The target is a PAS domain S-box protein from Nitrososphaerota.

Target sequence: MSQTEARKTLKDAPIMWRRVNSIGIILDCNSTYAANLGYAKSEILGKSIFEHVPKESWEAMNDSLKTWFETGKVTNRKISFKKQNGSIFPGVLQATSLYDENNNLLGSNTVIFDLTQMNDGKIKEYEEFF

Starting minibinder: GEEEIKKVSIEDLEILIIAAKILLRQFAGLARKAIRLGDEEDTRILRSFYNNLYPQMMTEMRVLKVKKAENGIN

Predicted complex (target, then binder):
């Protein structure tokens, strides 16, 4: 199977994606999410998102989760993340409720941009496109 | 909304605007591909993003741009 077919969707996209329940337990994630945190996917699923946030930022993450639970969405939230090796990176997260065909809540659909990926080439590409 | 951005430092405003626009562009590309390929799971996820999140992200970026311009005048 070609890599092109494996990279046609969000599951293999170069952006971190996860789905969590109302208390922050990770129900699903893509390969980029796990790799950027330094874990295998099997080490991520079923874990709390708080295991990947430094303690100094737990209040901010809890506020984000509460905002999503109460309003259905969170935008432009800067939160620090902690990798398995202990290093920290700043991320910007966006989250919204995900529903199935029957309008049953499946959880919070979250994407995260790792700000350490901002470089002159990325900034210039952004400025020329928008 | 507005209360979520009150604690953003002025030095971070440009970074947040750029990060949000990069995320929106990546999502738009993924959404178009998912719809073209008939990927129902990813289409549902990405439509939830556009229906519920994209307008608020754009509104917040406009607020951030105004705050950046006001501080850049000073």
């Amino acid at each position: 199977m070609s890599q092109t077919e494996a990279r046609k969707t969000l599951k293999d996209a170069p952006i971190m994606w996860r789905r969590v329940n109302s208390i922050g337990i990770i129900l699903d994630c893509n390969s980029t999410y796990a790799a950027n945190l330094g874990y295998a996917k099997s080490e991520i699923l079923g874990k709390s998102i708080f295991e990947h946030v430094p303690k100094e930022s737990w209040e901010a993450m809890n506020d984000s989760l509460k905002t999503w639970f109460e309003t259905g969405k969170v935008t432009n939230r800067k939160i620090s993340f902690k990798k398995q090796n202990g290093s920290i990176f700043p991320g910007v997260l966006q989250a919204t409720s995900l529903y199935d065909e029957n309008n049953n809540l499946l959880g919070s659909n979250t994407v995260i941009f790792d700000l350490t990926q901002m470089n002159d080439g990325k900034i210039k590409e952004y400025e020329e496109f928008f | 909304g507005e209360e979520e951005i009150k604690k953003v430092s002025i030095e971070d405003l440009e970074i947040l605007i750029i990060a949000a626009k990069i995320l929106l562009r990546q999502f738009a590309g993924l959404a178009r591909k998912a719809i073209r390929l008939g990927d129902e799971e990813d289409t549902r996820i990405l439509r939830s993003f556009y229906n519920n999140l994209y307008p608020q992200m754009m509104t917040e970026m406009r607020v951030l741009k105004v705050k950046k311009a006001e501080n850049g005048i000073n």

Every complex described here is a computed model, so the contacts and binding outcomes are predictions, not measurements.

What does D39S do in the loop between the binder's second and third helices? It is predicted to diminish binding. In the starting design, our first baseline, Asp39 rests against the target's Thr9. With serine there, the model cannot place the binder reliably, so there are no new contacts to compare. Serine is shorter and uncharged, which suggests that the loop benefits from the reach or the charge of aspartate.

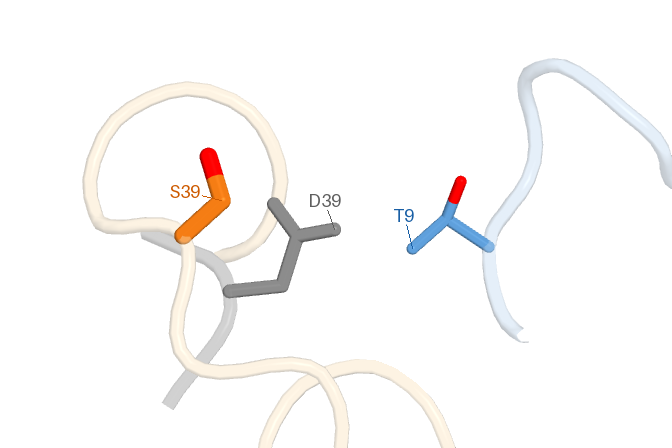
D39S near the target's Thr9, overlaid on the earlier pose, with the old side chain in gray, the new one in orange and target residues in blue. The close-ups each come from a single predicted structure, whose polar contacts are dashed; a bond that most other predictions lack is treated as absent in the text.

How does the middle of helix 2 respond to L23R? Predicted binding diminishes. The binder's Leu23 sits against Ile15, Gln94 and Phe113 of the target, a largely nonpolar patch, while the arginine variant has no dependable docking position. A likely reason is the cost of taking a long, charged side chain out of water when none of those neighbors offers an opposite charge.

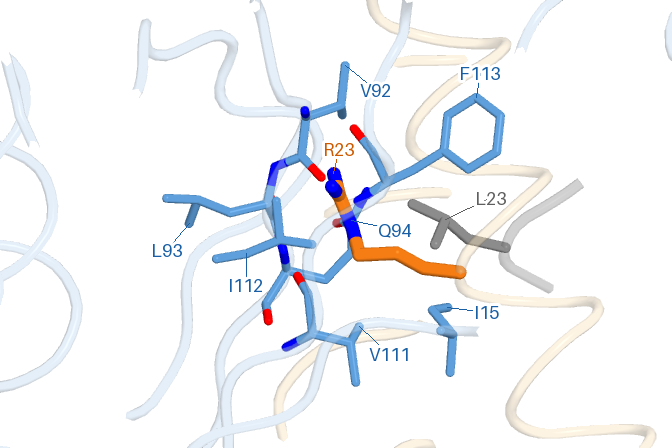
L23R overlaid on the earlier pose, among target residues including Ile15, Val92, Gln94 and Phe113.

What about S48L, on helix 3? This mutation is also predicted to diminish binding. The hydroxyl of the binder's Ser48 forms a hydrogen bond with the target's backbone at Ser97. A leucine side chain cannot make that bond and needs more room. Either could matter, though the variant's placement is too uncertain to tell.

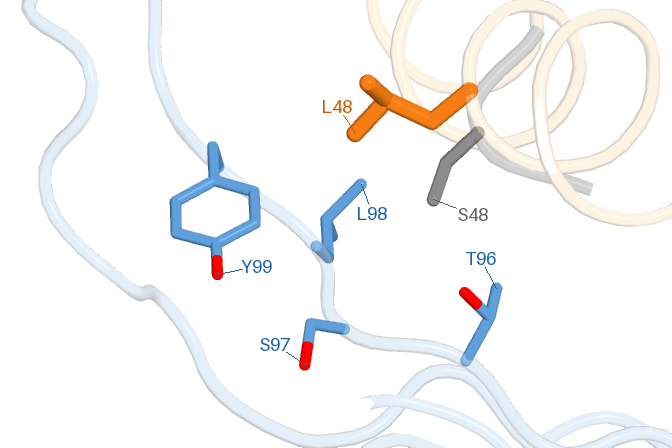
S48L overlaid on the earlier pose, beside the target's Thr96, Ser97, Leu98 and Tyr99.

What happens with L37R, at the end of helix 2? It is predicted to boost binding, and the variant becomes the baseline. The binder's Leu37 only grazes the target's Lys8, whereas Arg37 forms a hydrogen bond with that residue's backbone. Arginine's long side chain ends in a group rich in hydrogen bond donors, a good match for exposed backbone oxygens.

The binder also shifts. Its Gln26 meets the target's Phe130, and its Phe27 meets both Leu10 and Phe130. In exchange, binder Leu30 leaves target Ala13, binder Lys33 stops resting on target Lys8, and binder Asp42 loses a hydrogen bond to target Thr9. The gain may reflect this new seating as well as the new bond.

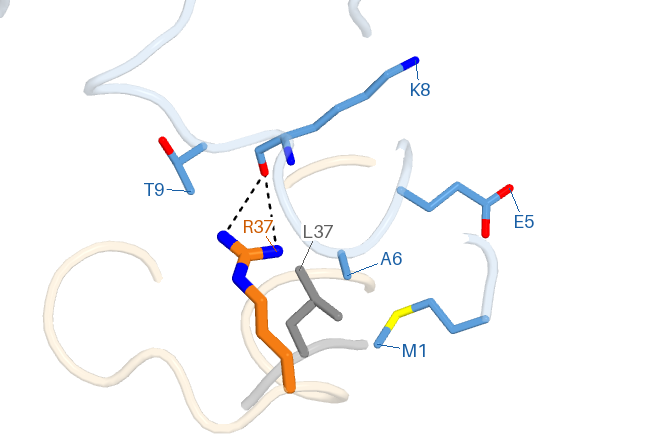
L37R with the target's Met1, Glu5, Ala6, Lys8 and Thr9.

How do E4R and L53T fare together? The pair is predicted to diminish binding relative to the new baseline. On helix 1, the binder's Glu4 has a salt bridge with the target's Arg77, which Arg4 trades for a faint contact with target Asp63. On helix 3, Leu53 lies against the target's Lys73 and Thr75, while the smaller Thr53 only skims Val74, Thr75 and the strand from Gln94 to Thr96. The binder's Phe27 and Leu30 also lose touch with target Phe130. Both mutations give up plausible support, and this trial cannot divide the blame.

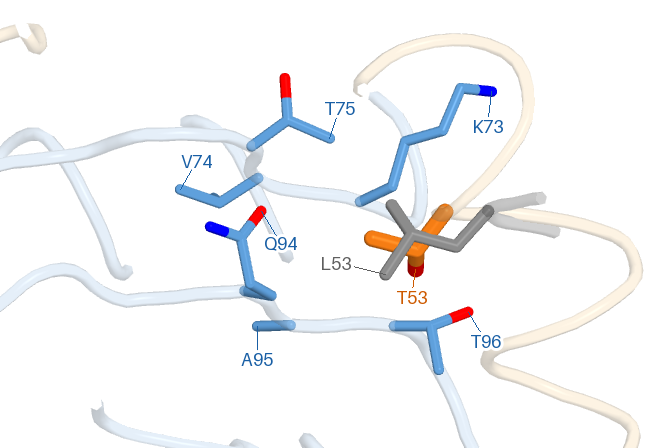
L53T with target residues Lys73 to Thr75 and Gln94 to Thr96.

Does R36K, which exchanges one positive side chain for another, make a difference? It does, diminishing predicted binding. Neither Arg36 nor Lys36, near the end of the binder's helix 2, keeps a consistent contact with the target in these models, so the contacts leave the result unexplained.

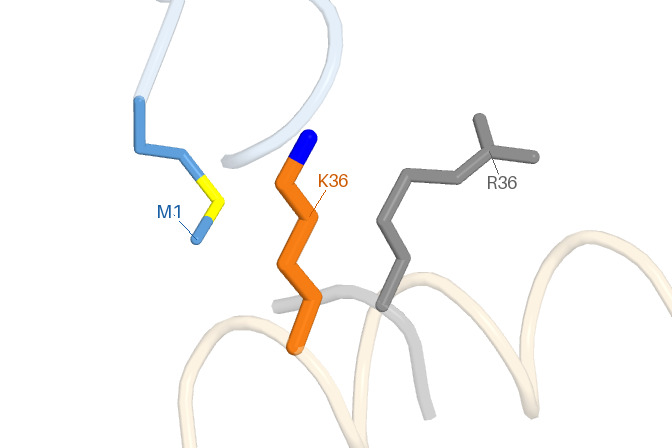
R36K with the target's Met1.

What comes of I15V, early in helix 2? Binding is predicted to diminish. The binder's Val15 touches the same target residues as Ile15, namely Leu115 and Met118, but with one carbon fewer it may fill the space less well. Farther away, binder Phe27 parts from target Leu10 and binder Ile45 from target Asn109. The binder's Lys33 also moves away from the like charge of target Lys8, but any relief there is apparently not enough.

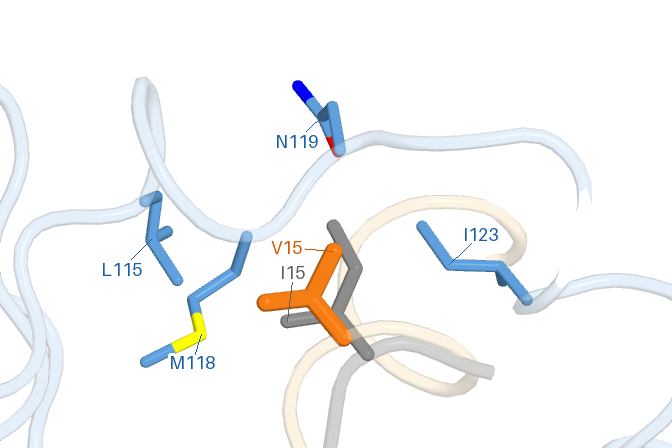
I15V with the target's Leu115, Met118, Asn119 and Ile123.

And if helix 2 takes two hydrophobic swaps, I18L and L30V? Together they are predicted to diminish binding sharply. In the baseline, the binder's Ile18 nestles against target Met118 and Ile123, and its Leu30 against target Lys8 and Phe130. The variant yields no trustworthy complex. Since both positions stay nonpolar, shape or reach probably matters at one or both.

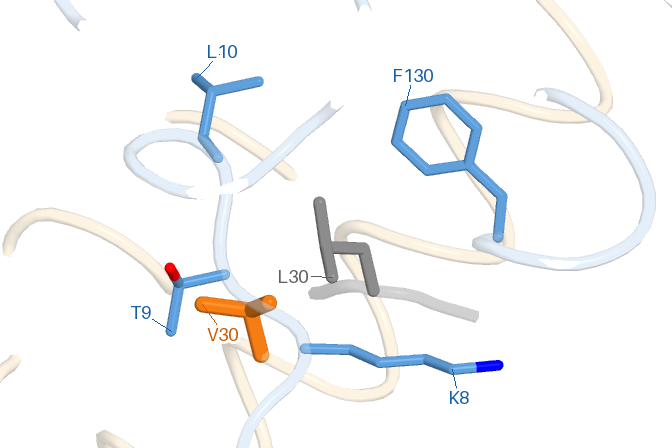
L30V overlaid on the earlier pose, with the target's Lys8, Thr9, Leu10 and Phe130.

What is the effect of combining F27Q with D42V? Predicted binding is greatly diminished. The binder's Phe27 lies among the target's Leu10, Val111 and Phe130, nonpolar company that should suit an aromatic ring better than a glutamine amide. On helix 3, Asp42 touches target Thr9 and forms a hydrogen bond with the backbone of Leu10, a polar role that valine's side chain cannot fill. The variant's position is unresolved, and either mutation could be responsible.

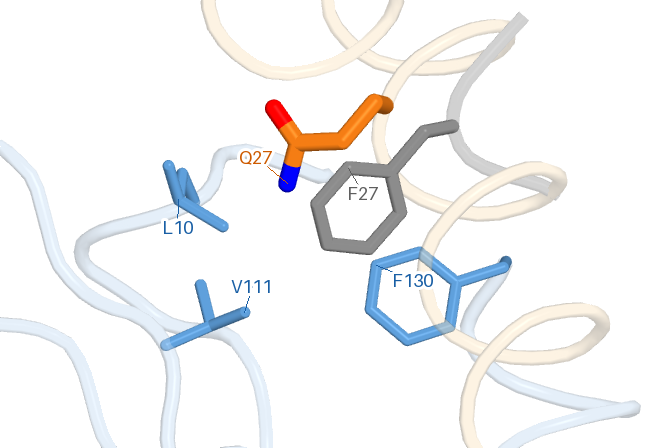
F27Q overlaid on the earlier pose, with the target's Leu10, Val111 and Phe130.

How does position 53 behave when mutated alone, as L53K? This trial predicts severely diminished binding. The binder's Leu53 leans on the target's Lys73 and Thr75, and with lysine in its place the model finds no convincing arrangement. The mutation would bring a positive charge near target Lys73 while removing a branched hydrocarbon surface. A preference for nonpolar bulk here would fit both this result and the earlier pair containing L53T.

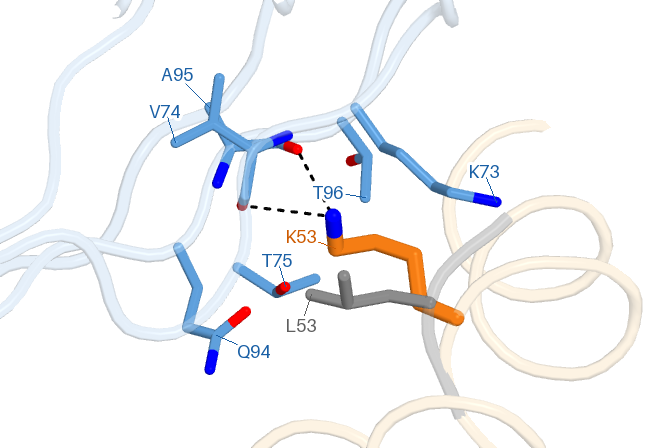
L53K with target residues including Lys73, Thr75, Gln94 and Thr96.

What does I5T do on helix 1? It is predicted to diminish binding. The binder's Ile5 touches the target's Asn76, while Thr5 makes no lasting contact with the target. Threonine keeps isoleucine's branching but is smaller and more polar, so lost packing is a reasonable explanation.

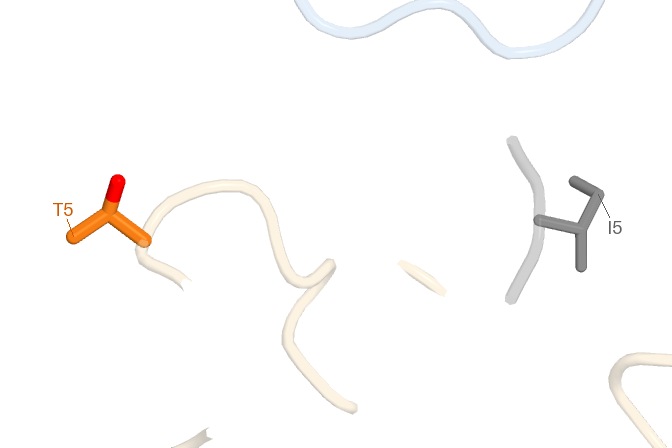
I5T with the old binder overlaid on the new pose and no target residue near enough to draw.

Does it matter if leucine gives way to its isomer, in L23I? Yes, the mutation is predicted to boost binding, and it joins L37R in the baseline. The binder's Ile23 contacts the target's Gln94 and Phe113, just as Leu23 does, but the binder settles differently. Its Leu30 regains target Ala13 and leaves Lys8, its Lys33 and Ala34 come against target Thr9, and its Phe27 lets go of target Leu10 and Phe130. Isoleucine branches closer to the backbone, which may favor this seating while keeping the nonpolar character that L23R removes.

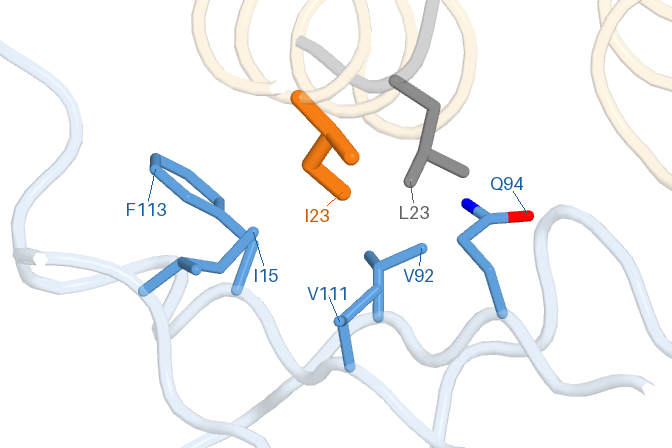
L23I with the old binder overlaid on the new pose, among the target's Ile15, Val92, Gln94, Val111 and Phe113.

Where do Q26M and N52D take the design? They are predicted to boost binding greatly, and both are carried forward. On helix 2, Gln26 only brushes the target's Pro14 and Ile15. Met26 packs against those residues and also reaches target Phe113, Tyr126 and Phe130, a ring-rich cluster well suited to a flexible, nonpolar side chain. On helix 3, Asn52 touches and hydrogen-bonds to target Thr96, whereas Asp52 lies against target Lys73 and forms a salt bridge with it.

Other contacts move too. The backbone of binder Leu16 gains a hydrogen bond to target Asn76, and binder Arg37 gains a salt bridge with target Asp12. Binder Ile23 exchanges target Gln94 for Val92, and binder Ile45 leaves target Trp17 and Leu98. Each mutation makes chemical sense, but neither is tested alone, so the credit belongs to the pair.

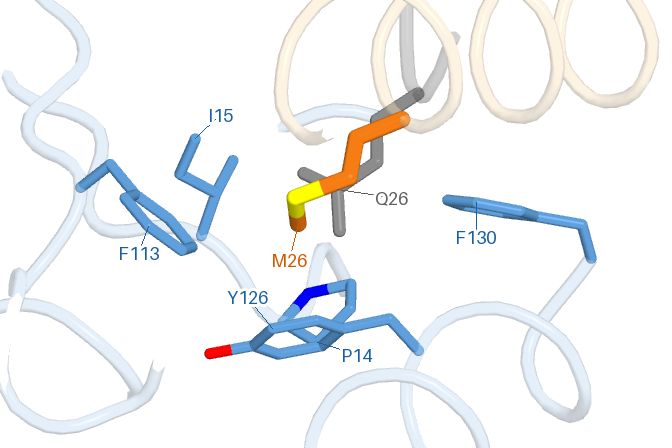
Q26M with the target's Pro14, Ile15, Phe113, Tyr126 and Phe130.

One helical turn past Met26, what does L30R do? It is predicted to diminish binding steeply. The binder's Leu30 now rests on the target's Ala13, Phe129 and Phe130, and the arginine variant cannot be docked with any certainty. A large charged group probably fits poorly on that nonpolar surface. The earlier pair containing L30V is also consistent with a preference for leucine here.

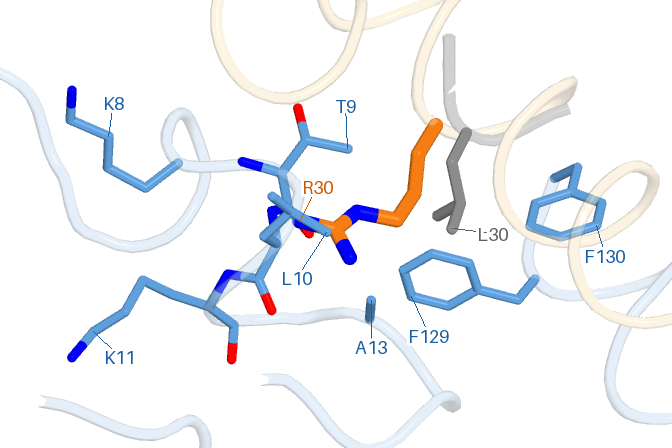
L30R overlaid on the earlier pose, with target residues including Thr9, Ala13, Phe129 and Phe130.

What follows from shortening a helix 2 side chain with L16V? Predicted binding is essentially unchanged, and the baseline keeps leucine. The binder's Leu16 lies against target Asn76 and Val92, while Val16 touches target Lys78 instead. Both keep the hydrogen bond from their backbone to Asn76. New packing between binder Asp12 and target Lys78, and between binder Glu60 and target Asn76, may offset what the shorter side chain gives up.

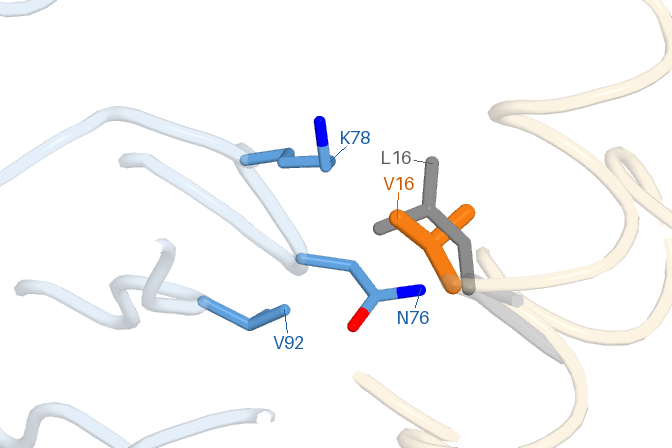
L16V with the target's Asn76, Lys78 and Val92.

How does lysine compare with arginine in R37K? The swap is predicted to diminish binding by a wide margin. The binder's Arg37 hydrogen-bonds to the target's backbone at Ala6, lies along Arg7 and forms a salt bridge with Asp12. Lys37 makes only glancing contact with target Arg7, Lys8 and Thr9. Among other rearrangements, the backbone bond from binder Leu16 to target Asn76 disappears, and binder Glu41 ends up near the like-charged target Asp28. With both leucine and lysine faring worse than arginine, the site seems to favor arginine's reach and broad hydrogen-bonding head over positive charge alone.

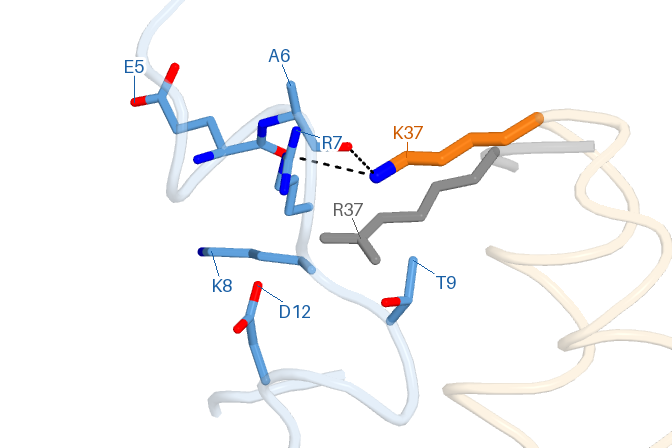
R37K with target residues Glu5 to Thr9 and Asp12.

What does E41S change near the start of helix 3? It strongly diminishes predicted binding. In the baseline, the binder's Glu41 forms salt bridges with the target's Lys8 and Arg19, while the short, neutral Ser41 finds no stable partner. The binder shifts, gaining some packing, such as its Ala19 on target Phe113, but its Ile23 loses target Val92 and its Met26 loses target Phe113. The glutamate's charge pairing may therefore help hold the wider interface in register.

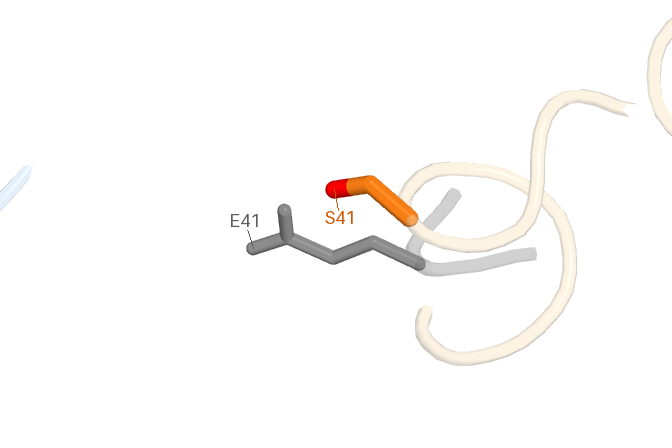
E41S with the old binder overlaid on the new pose and no target residue within drawing range.

What happens when position 23 takes a proline, in I23P? Binding is predicted to diminish markedly. The binder's Ile23 fits against target Val92 and Phe113, whereas Pro23 contacts target Ile15. Although the binder's Ala19 and Ile22 pick up contacts, its Met26 loses target Phe113 and Tyr126, and its Glu4 loses the salt bridge with target Arg77. Proline lacks the backbone hydrogen that a helix needs for bonding, so it may distort helix 2 as well as fill the site poorly.

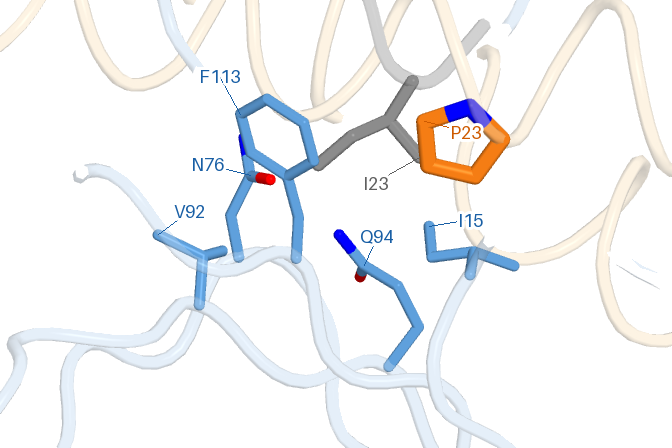
I23P with the target's Ile15, Asn76, Val92, Gln94 and Phe113.

How do F27L and K33R play out on helix 2? The combination is predicted to diminish binding heavily, and the baseline stands. The binder's Phe27 spans target Gln94 and Val111, but Leu27 keeps only Val111. Binder Arg33 retains Lys33's hydrogen bond to the target's backbone at Phe129, yet gives up packing against Thr9 and Phe129 and lies beside the positively charged target Lys8. Binder Leu16 also loses its hold on target Asn76. The missing ring and the charge repulsion are both plausible causes, and the trial does not separate them.

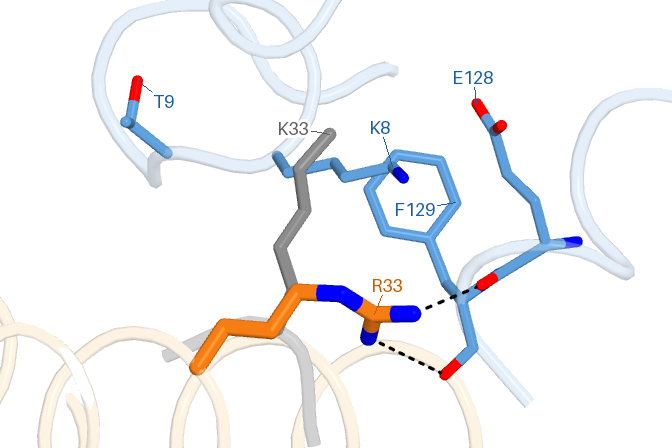
K33R with the target's Lys8, Thr9, Glu128 and Phe129.

The best design overall carries L23I, Q26M, L37R and N52D. Together these mutations are predicted to boost binding far above that of the starting design, and the interface is modeled with confidence.

Final sequence: GEEEIKKVSIEDLEILIIAAKIILRMFAGLARKAIRRGDEEDTRILRSFYNDLYPQMMTEMRVLKVKKAENGIN

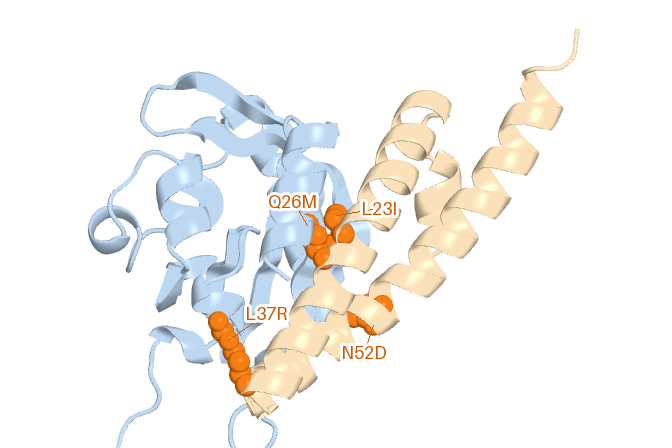
The whole final complex, with the target in pale blue, the binder in pale orange and the side chains that differ from the start as orange spheres.

So what does this target want from a binder? The predictions favor a closely fitted hydrophobic face on helix 2. At its center, the binder's Ile23 meets target Val92 and Phe113, and its Met26 reaches target Pro14, Ile15, Phe113, Tyr126 and Phe130. Binder Ile15, Ile18 and Ile22 extend that face toward target Leu115, Met118 and Ile123. In the other direction, binder Phe27 covers target Gln94 and Val111, and binder Leu30 covers target Ala13, Phe129 and Phe130. Helix 3 adds nonpolar bulk through Ile45, Phe49 and Leu53.

Around that core, the models favor specific polar partners: arginine at binder position 37 for the target's Asp12 and nearby backbone, glutamate at 41 for target Lys8 and Arg19, and aspartates at 39 and 42 near target Thr9. The binder's acidic Glu4, Asp12 and Asp52 pair with the target's Arg77, Lys78 and Lys73, respectively. The support for Met26 and Asp52 is joint, and binder positions 4, 18, 27, 33 and 42 are likewise tested only in pairs.

The predictions argue against positive charges at binder positions 23, 30 and 53, proline in the middle of helix 2, and serine in place of the acids at 39 and 41. They also call for care with conservative swaps: valine is tolerated at position 16 but not at 15, and lysine is a poor stand-in for arginine at 36 and especially at 37.